Scientist: The target is a nonstructural protein from unclassified Microviridae, possibly just one domain of it: MIYKIYSIFDAKVEAYLAPIFLRSHGEAIRSFEGAALDEKSQFHRNAEDYTLFHLGEFDDSTALFQMEMIPVPLAKAHEVLARQASAA

The starting minibinder is: SARRRSARLRRAMALALRRIARTGLYRRFRRRGYSADERLRLIAARRASALDFYDFLYGYTGDDDLYRFQRRQANRIYDALERRVRRRARRR

This is the structural model for those sequences.
Amino acid sequence: MIYKIYSIFDAKVEAYLAPIFLRSHGEAIRSFEGAALDEKSQFHRNAEDYTLFHLGEFDDSTALFQMEMIPVPLAKAHEVLARQASAA
Amino acid sequence: SARRRSARLRRAMALALRRIARTGLYRRFRRRGYSADERLRLIAARRASALDFYDFLYGYTGDDDLYRFQRRQANRIYDALERRVRRRARRR
Repeated sequence: MIYKIYSIFDAKVEAYLAPIFLRSHGEAIRSFEGAALDEKSQFHRNAEDYTLFHLGEFDDSTALFQMEMIPVPLAKAHEVLARQASAA
Repeated sequence: SARRRSARLRRAMALALRRIARTGLYRRFRRRGYSADERLRLIAARRASALDFYDFLYGYTGDDDLYRFQRRQANRIYDALERRVRRRARRR
């Protein structure tokens, strides 16, 4: 099976979290948006610091990676909150 | 500009991912005078954040195999980072 590899960058500490493996960008973005909208999560409380990136792919049958040249930004937590605030 | 990158840079990114997975997270702080205890606290905070995100993700996907895989890999990463910090502290 091919997993797409994502990570969340924390700008305050200038570091990526441990990798996230999902089947699609849609799953990754929807999950990140859900975390950003959850008032109990740090992704909500510190939304200005978190950005979701796509890093590449991993094939779990061969253990081979196919990586992006540089991390590709997909979503920012504060933009998720801004969109929901304007809808309210 | 990502479209202009070569296959050689893709290989370099794969090495960077391994570096992120094993050692890259704390490299940004070593020059800033963080003690071993401070580095261990930051690693613990990053572990908690990653595991919390996998919990949210599991609520969305319902995928037990993916959830177990991600938690296992993250814990291996953060355990390795903690061991590296502790090893460097003992060499002083």

Colleague: Every structure and every effect on binding here is a computer prediction, not a measurement.

Scientist: The first mutant is F56Y+Q70H. Binder Phe56 packs against target Ala35, Asp38 and Ser41, and Gln70 hydrogen-bonds to the backbone of target Phe21. What happens?

Colleague: The modelled interface improves, and this becomes the baseline. Tyr56 hydrogen-bonds to target Asp38, while His70 keeps the backbone bond and packs on target Ile20 and Phe21. Each ring combines packing with a polar contact, so either could be responsible.

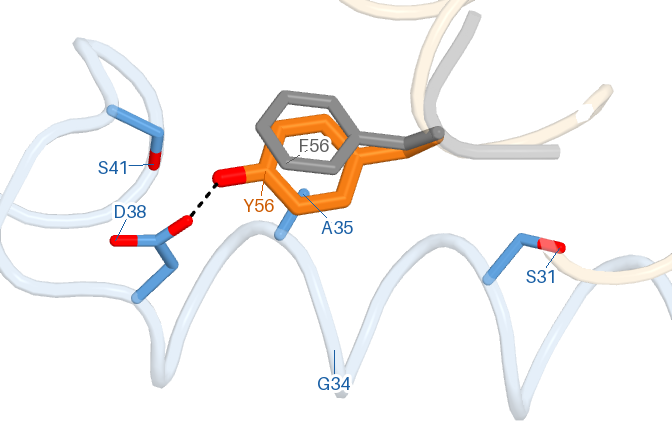
F56Y beside target Ala35, Asp38 and Ser41, with the old side chain gray, the new one orange and target residues blue. The close-ups each come from a single predicted structure, whose polar contacts are dashed; the text follows the consensus of the predictions, so the two can differ.

Scientist: What about L42I+D52L, in the second helix? Binder Leu42 touches target Val13, and Asp52 has no steady partner.

Colleague: Predicted affinity is about the same, so the baseline stays. Ile42 still meets Val13, and Leu52 reaches target Ser41, a small polar residue that probably offers a leucine little.

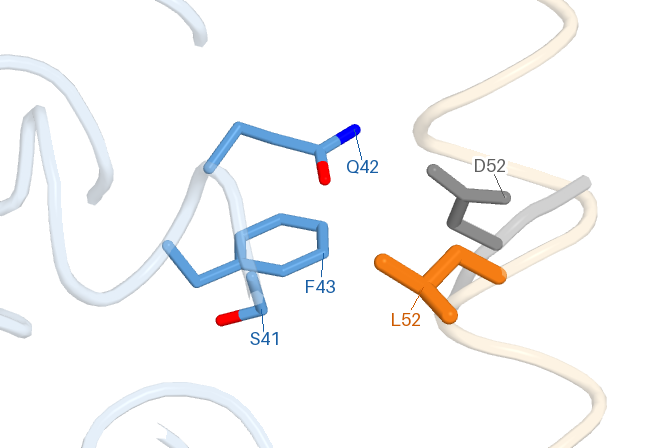
D52L near target Ser41, Gln42 and Phe43.

Scientist: Next is F53I+L57F. Binder Phe53 sits among target Ile8, Ile20, Ser31, Phe32, Ala35 and Phe43, and Leu57 lies against target Leu22.

Colleague: There is little change in the modelled interface, and neither mutation is kept. Ile53 retains only Ile8 and Phe43, but Phe57 spreads onto target Ile20, Ala28 and Ser31. The new ring may make up for the lost one.

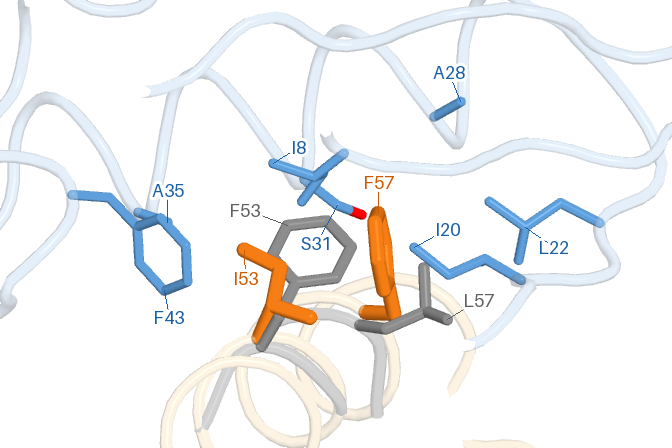
F53I+L57F among target Ile8, Ile20, Leu22, Ser31 and Phe43.

Scientist: And L17N? Binder Leu17, in the first helix, packs on target Pro19.

Colleague: Predicted affinity is much higher, making this the baseline. Asn17 still touches Pro19, while binder Arg5 now packs on target Asp60 and binder Leu9 on target Phe21. The helix may settle differently, but the local contact doesn't explain so large a gain.

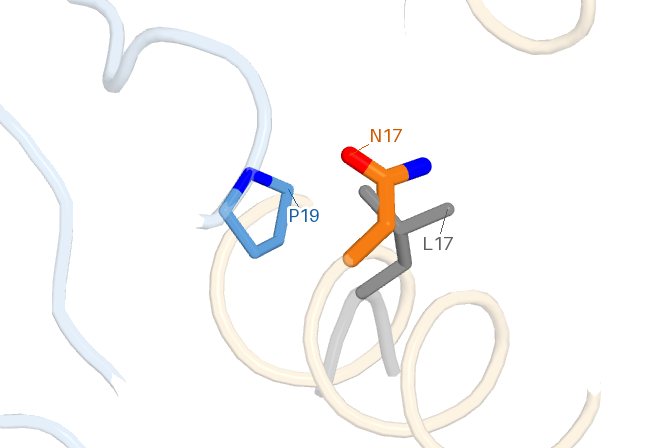
L17N next to target Pro19.

Scientist: How does A12V+L25W fare? Binder Ala12 faces target Phe21, Phe58 and Phe65, and Leu25 touches target Phe9.

Colleague: The modelled interface deteriorates sharply. Val12 contacts target Phe58 and Asp60, Trp25 moves to target Tyr16, and binder Arg5 and Arg8 lose contacts with Asp60. A branched residue may not fit among those rings, though the tryptophan could also contribute.

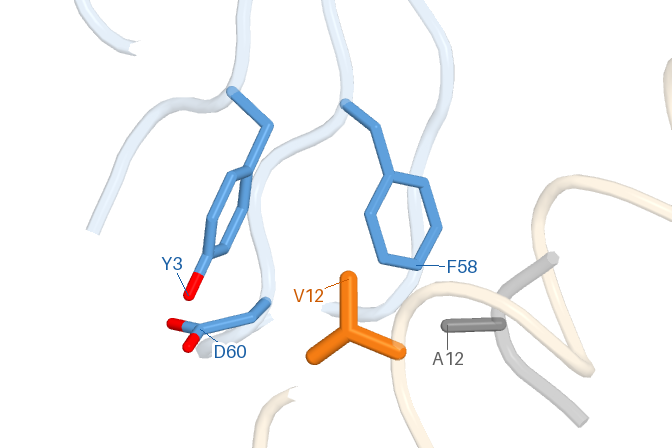
A12V near target Tyr3, Phe58 and Asp60, with the old binder laid onto the new pose.

Scientist: Then T61W. Binder Thr61, in the second helix, only grazes target Leu22 and Glu27.

Colleague: That gives far lower predicted affinity. Trp61 hydrogen-bonds to target Ser31 but adds no steady packing. Its bulk may be awkward at this edge, and a new hydrogen bond alone is no guarantee of a gain.

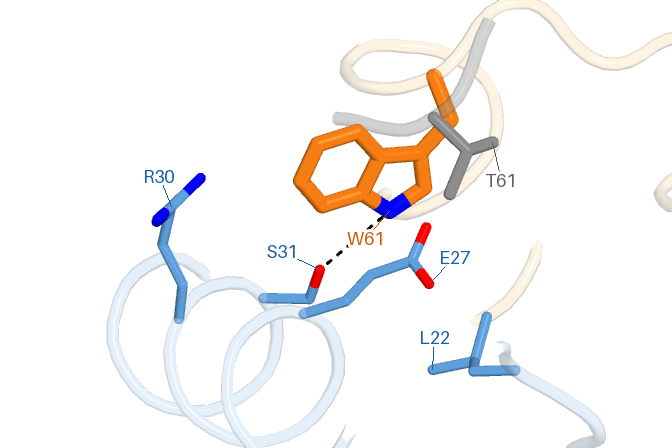
T61W beside target Leu22, Glu27, Arg30 and Ser31.

Scientist: What does Y56F+Y60L do? Binder Tyr56 packs on target Ala35 and hydrogen-bonds to Asp38, while Tyr60 rests on target Arg30 and Ser31.

Colleague: The modelled interface deteriorates badly. Phe56, lacking the hydroxyl, loses Asp38, and Leu60 keeps only Ser31. The binder's first helix also loses contacts with target Phe58 and Asp60, so the cause may extend beyond the mutated sites.

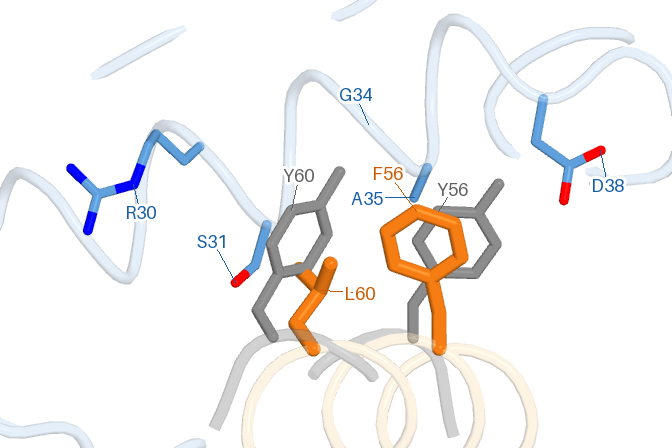
Y56F+Y60L along target Arg30, Ser31, Ala35 and Asp38.

Scientist: Consider H70F. Binder His70, in the third helix, packs on target Ile20 and Phe21 and hydrogen-bonds to the latter's backbone.

Colleague: Predicted affinity is far lower, and the mutant has no reliable placement on the target. Phenylalanine cannot make the side-chain hydrogen bond that both glutamine and histidine supply, which is a plausible reason.

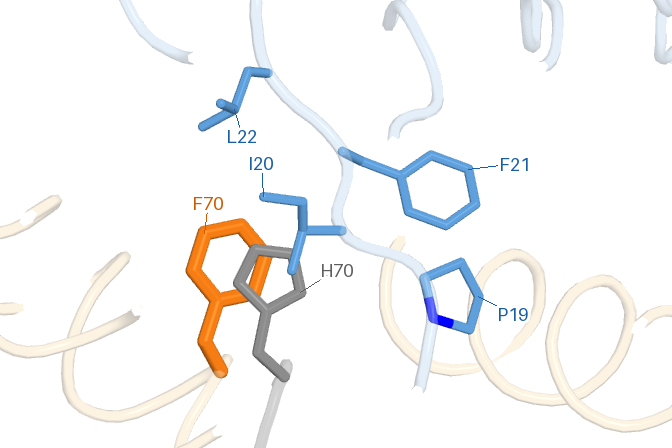
H70F near target Ile20 and Phe21.

Scientist: Now A16L+Y26E+Y60F+L66F. Binder Ala16 touches target Pro19, and Tyr60 touches target Arg30 and Ser31. Tyr26 just brushes target Glu14, as Leu66 does target Tyr3, Phe21 and Leu22.

Colleague: Together they make the modelled interface deteriorate markedly. Leu16 adds target Ile5, Phe21 and Phe65, and Phe66 packs more firmly, but Phe60 loses Ser31 and Glu26 has no steady partner. Repulsion between Glu26 and target Glu14 is conceivable, though no mutation can be singled out.

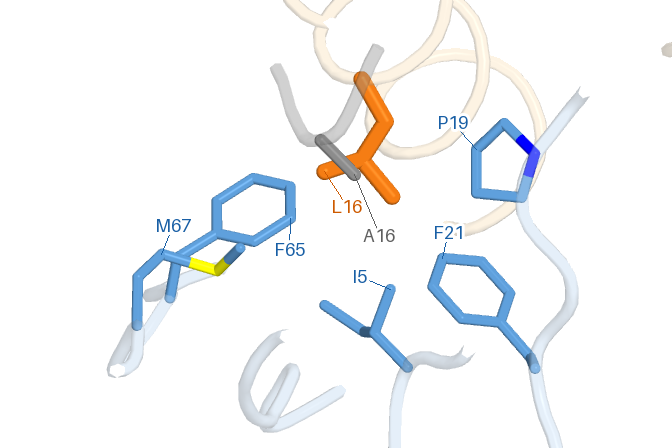
A16L among target Ile5, Pro19, Phe21 and Phe65.

Scientist: What about A12L alone, where the binder's alanine meets target Phe21, Phe58 and Phe65?

Colleague: Much lower predicted affinity results. Leu12 loses Phe21 and Phe65 and sits against target Phe58 and Asp60, while binder Arg5, Arg8 and Leu9 all lose contacts. This isolates position 12 and suggests that the helix needs a small residue there to stay seated.

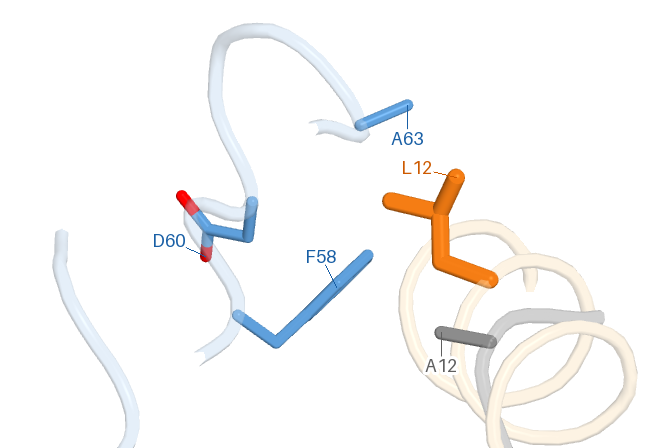
A12L near target Phe58, Asp60 and Ala63, with the old binder laid onto the new pose.

Scientist: And A12V+A16F? Binder Ala12 faces those same phenylalanines, and Ala16, a turn along, touches target Pro19.

Colleague: The modelled interface deteriorates steeply. Phe16 adds target Ile5, Phe21 and Phe65, but Val12 trades Phe65 for target Tyr3, and binder Arg5 and Arg8 lose contacts with target Asp60. Crowding at position 12 would fit again, although Phe16's share is unknown.

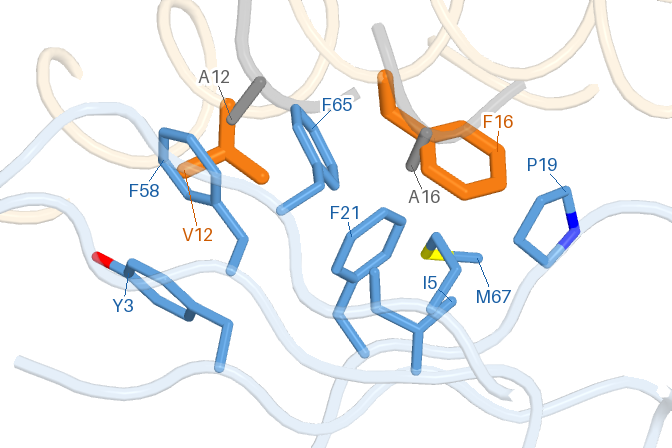
A16F+A12V among target Tyr3, Ile5, Phe21, Phe58 and Phe65, with the old binder laid onto the new pose.

Scientist: Next comes L9H+L15E+L57Q+L66M. Binder Leu9 packs on target Tyr3, Phe21 and Phe58, Leu15 on target Phe65, and Leu57 on target Leu22. Leu66 skims target Tyr3, Phe21 and Leu22.

Colleague: Predicted affinity ends up far lower. His9 keeps only Tyr3, and Glu15 loses its partner. Gln57 touches target Leu22 and Ser31, and Met66 packs on Tyr3 and Phe21. Polar side chains probably suit this aromatic surface poorly, but their effects can't be separated.

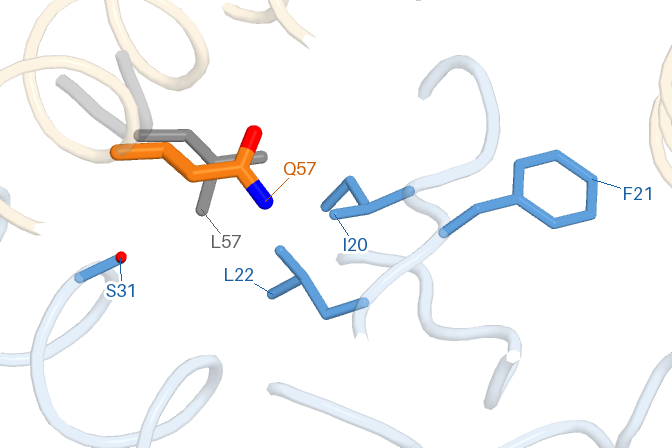
L57Q beside target Leu22 and Ser31.

Scientist: How about A16M+A21V+R46H+A50S? Binder Ala16 touches target Pro19, and Ala21 has no steady contact. Arg46 lies on target Val13, Ala15 and Leu17, while Ala50 grazes target Leu17 and Ala18.

Colleague: The modelled interface improves, and all four enter the baseline. Met16 reaches target Ile5, Phe21, Phe65 and Met67 as well as Pro19, and Val21 packs on target Ala18. His46 adds a hydrogen bond to target Asp10, and Ser50 one to the backbone of Ala18. Flexible hydrophobic filling and well-placed polar groups may both help, so the credit goes to the set.

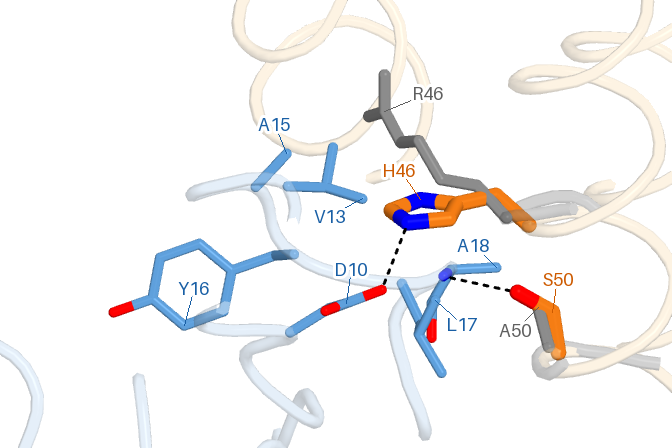
R46H+A50S beside target Asp10, Val13, Ala15, Leu17 and Ala18.

Scientist: Then R5L+L42I. Binder Arg5 packs on target Asp60, and Leu42 on target Val13.

Colleague: Predicted affinity hardly moves, and the baseline stands. Ile42 keeps Val13. Leu5 has no steady contact, but binder Ser6 now hydrogen-bonds to Asp60, perhaps compensating.

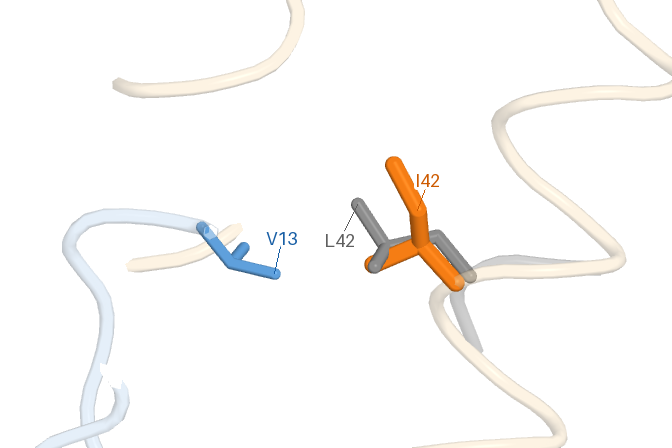
L42I against target Val13.

Scientist: What does Y56F+Y60L do on this baseline? Binder Tyr56 contacts target Ala35, Asp38 and Ser41, hydrogen-bonding to Asp38, and Tyr60 contacts target Arg30 and Ser31.

Colleague: This time the modelled interface is essentially unchanged, and the tyrosines stay. Phe56 loses the hydrogen bond but still packs on Asp38, and Leu60 lies on target Glu27 and Arg30. The added contacts elsewhere may steady the binder enough to tolerate a pair that was costly before.

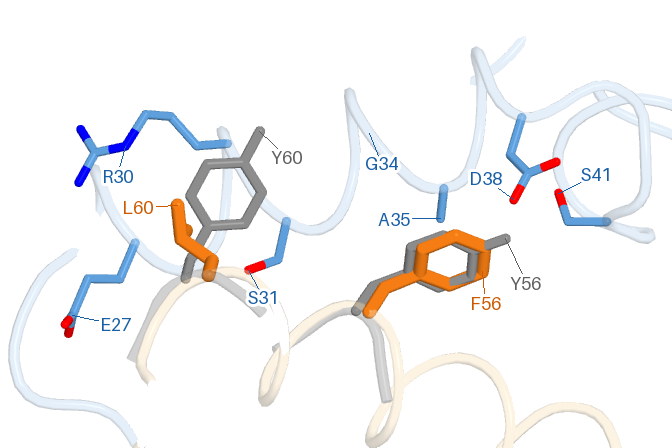
Y56F+Y60L along target Glu27, Arg30, Ala35, Asp38 and Ser41.

Scientist: And H46I+Y78I? Binder His46 hydrogen-bonds to target Asp10 and packs on target Val13, Ala15 and Leu17. Tyr78 lightly touches target Leu17 and Ala18.

Colleague: Predicted affinity is much lower, with no dependable binding position. Isoleucine cannot hydrogen-bond to Asp10, which may matter, but losing Tyr78 could also unsettle the binder.

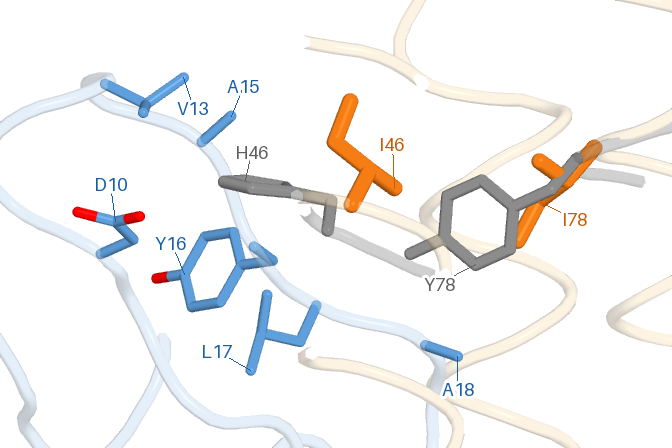
H46I+Y78I near target Asp10, Leu17 and Ala18, with the mutant laid onto the earlier design's pose.

Scientist: Now I20V+L25Y+D52S+L57P. Binder Ile20 packs on target Tyr16 and Leu55, and Leu25 brushes target Val13 and Ala15. Asp52 hydrogen-bonds to target Gln42, and Leu57 packs on target Leu22.

Colleague: The modelled interface deteriorates. Val20 keeps both partners and Tyr25 packs on Ala15, but Pro57 loses Leu22, and neither Ser52 nor binder Ser49 bonds to Gln42. Proline may distort the second helix, though it isn't tested alone.

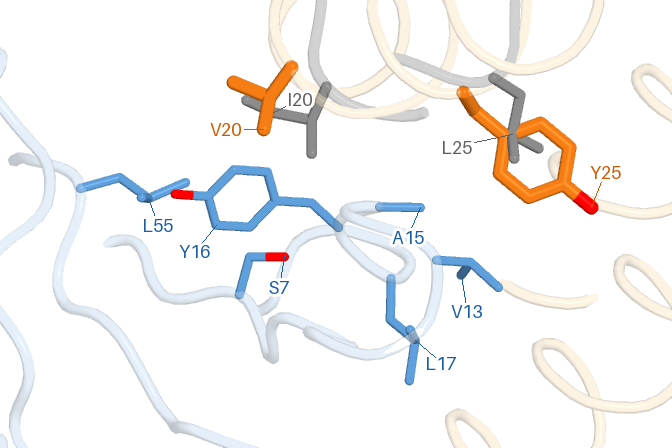
I20V+L25Y near target Val13, Ala15, Tyr16 and Leu55.

Scientist: What about I20V by itself, shortening the binder side chain that meets target Tyr16 and Leu55?

Colleague: Predicted affinity holds about level, so it isn't adopted. Val20 keeps Tyr16 and exchanges Leu55 for target Pro19. The previous mutant's loss therefore probably involves its other mutations.

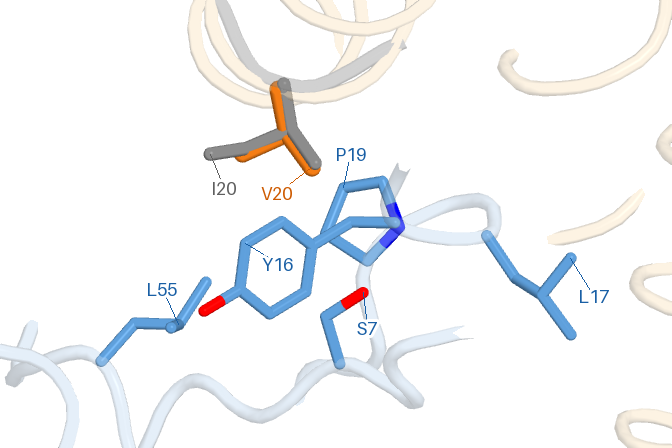
I20V near target Tyr16, Pro19 and Leu55.

Scientist: Which design comes out best overall?

Colleague: The one carrying A16M+L17N+A21V+R46H+A50S+F56Y+Q70H, with a confidently modelled interface and far higher predicted affinity than the start: SARRRSARLRRAMALMNRRIVRTGLYRRFRRRGYSADERLRLIAAHRASSLDFYDYLYGYTGDDDLYRFHRRQANRIYDALERRVRRRARRR

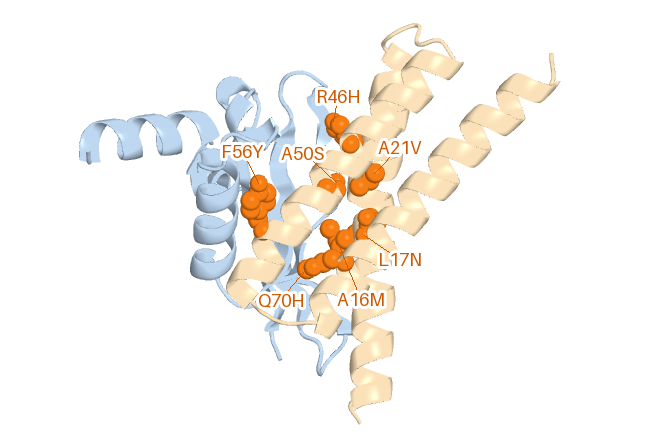
The final complex, with the target pale blue, the binder pale orange and side chains that differ from the start as orange spheres.

Scientist: So what does this target want from a binder?

Colleague: The predictions favor a first helix lying close against target Phe21, Phe58 and Phe65, with a small alanine at binder position 12 and hydrophobic Leu9, Leu15 and Met16 around it. They prefer asparagine to leucine at 17, for unclear reasons, while binder Arg8 pairs with target Asp60.

In the binder's second helix, Phe53 fills the hydrophobic patch around target Ile8, Phe32 and Phe43, though Ile53 with Phe57 does about as well. Hydrogen bonds surround the packing: binder His46 to target Asp10, Ser50 to the backbone of target Ala18, and His70 to that of target Phe21. The binder's tyrosines at 56 and 60 look the safer choice, although their importance depends on the rest of the design.

The clearest things to avoid in the binder are a larger residue at 12, tryptophan at 61 and phenylalanine at 70. Polar replacements for its interface leucines at 9, 15 and 57, proline at 57 and isoleucine at 46 also look unfavorable, but that evidence comes only from combined mutations.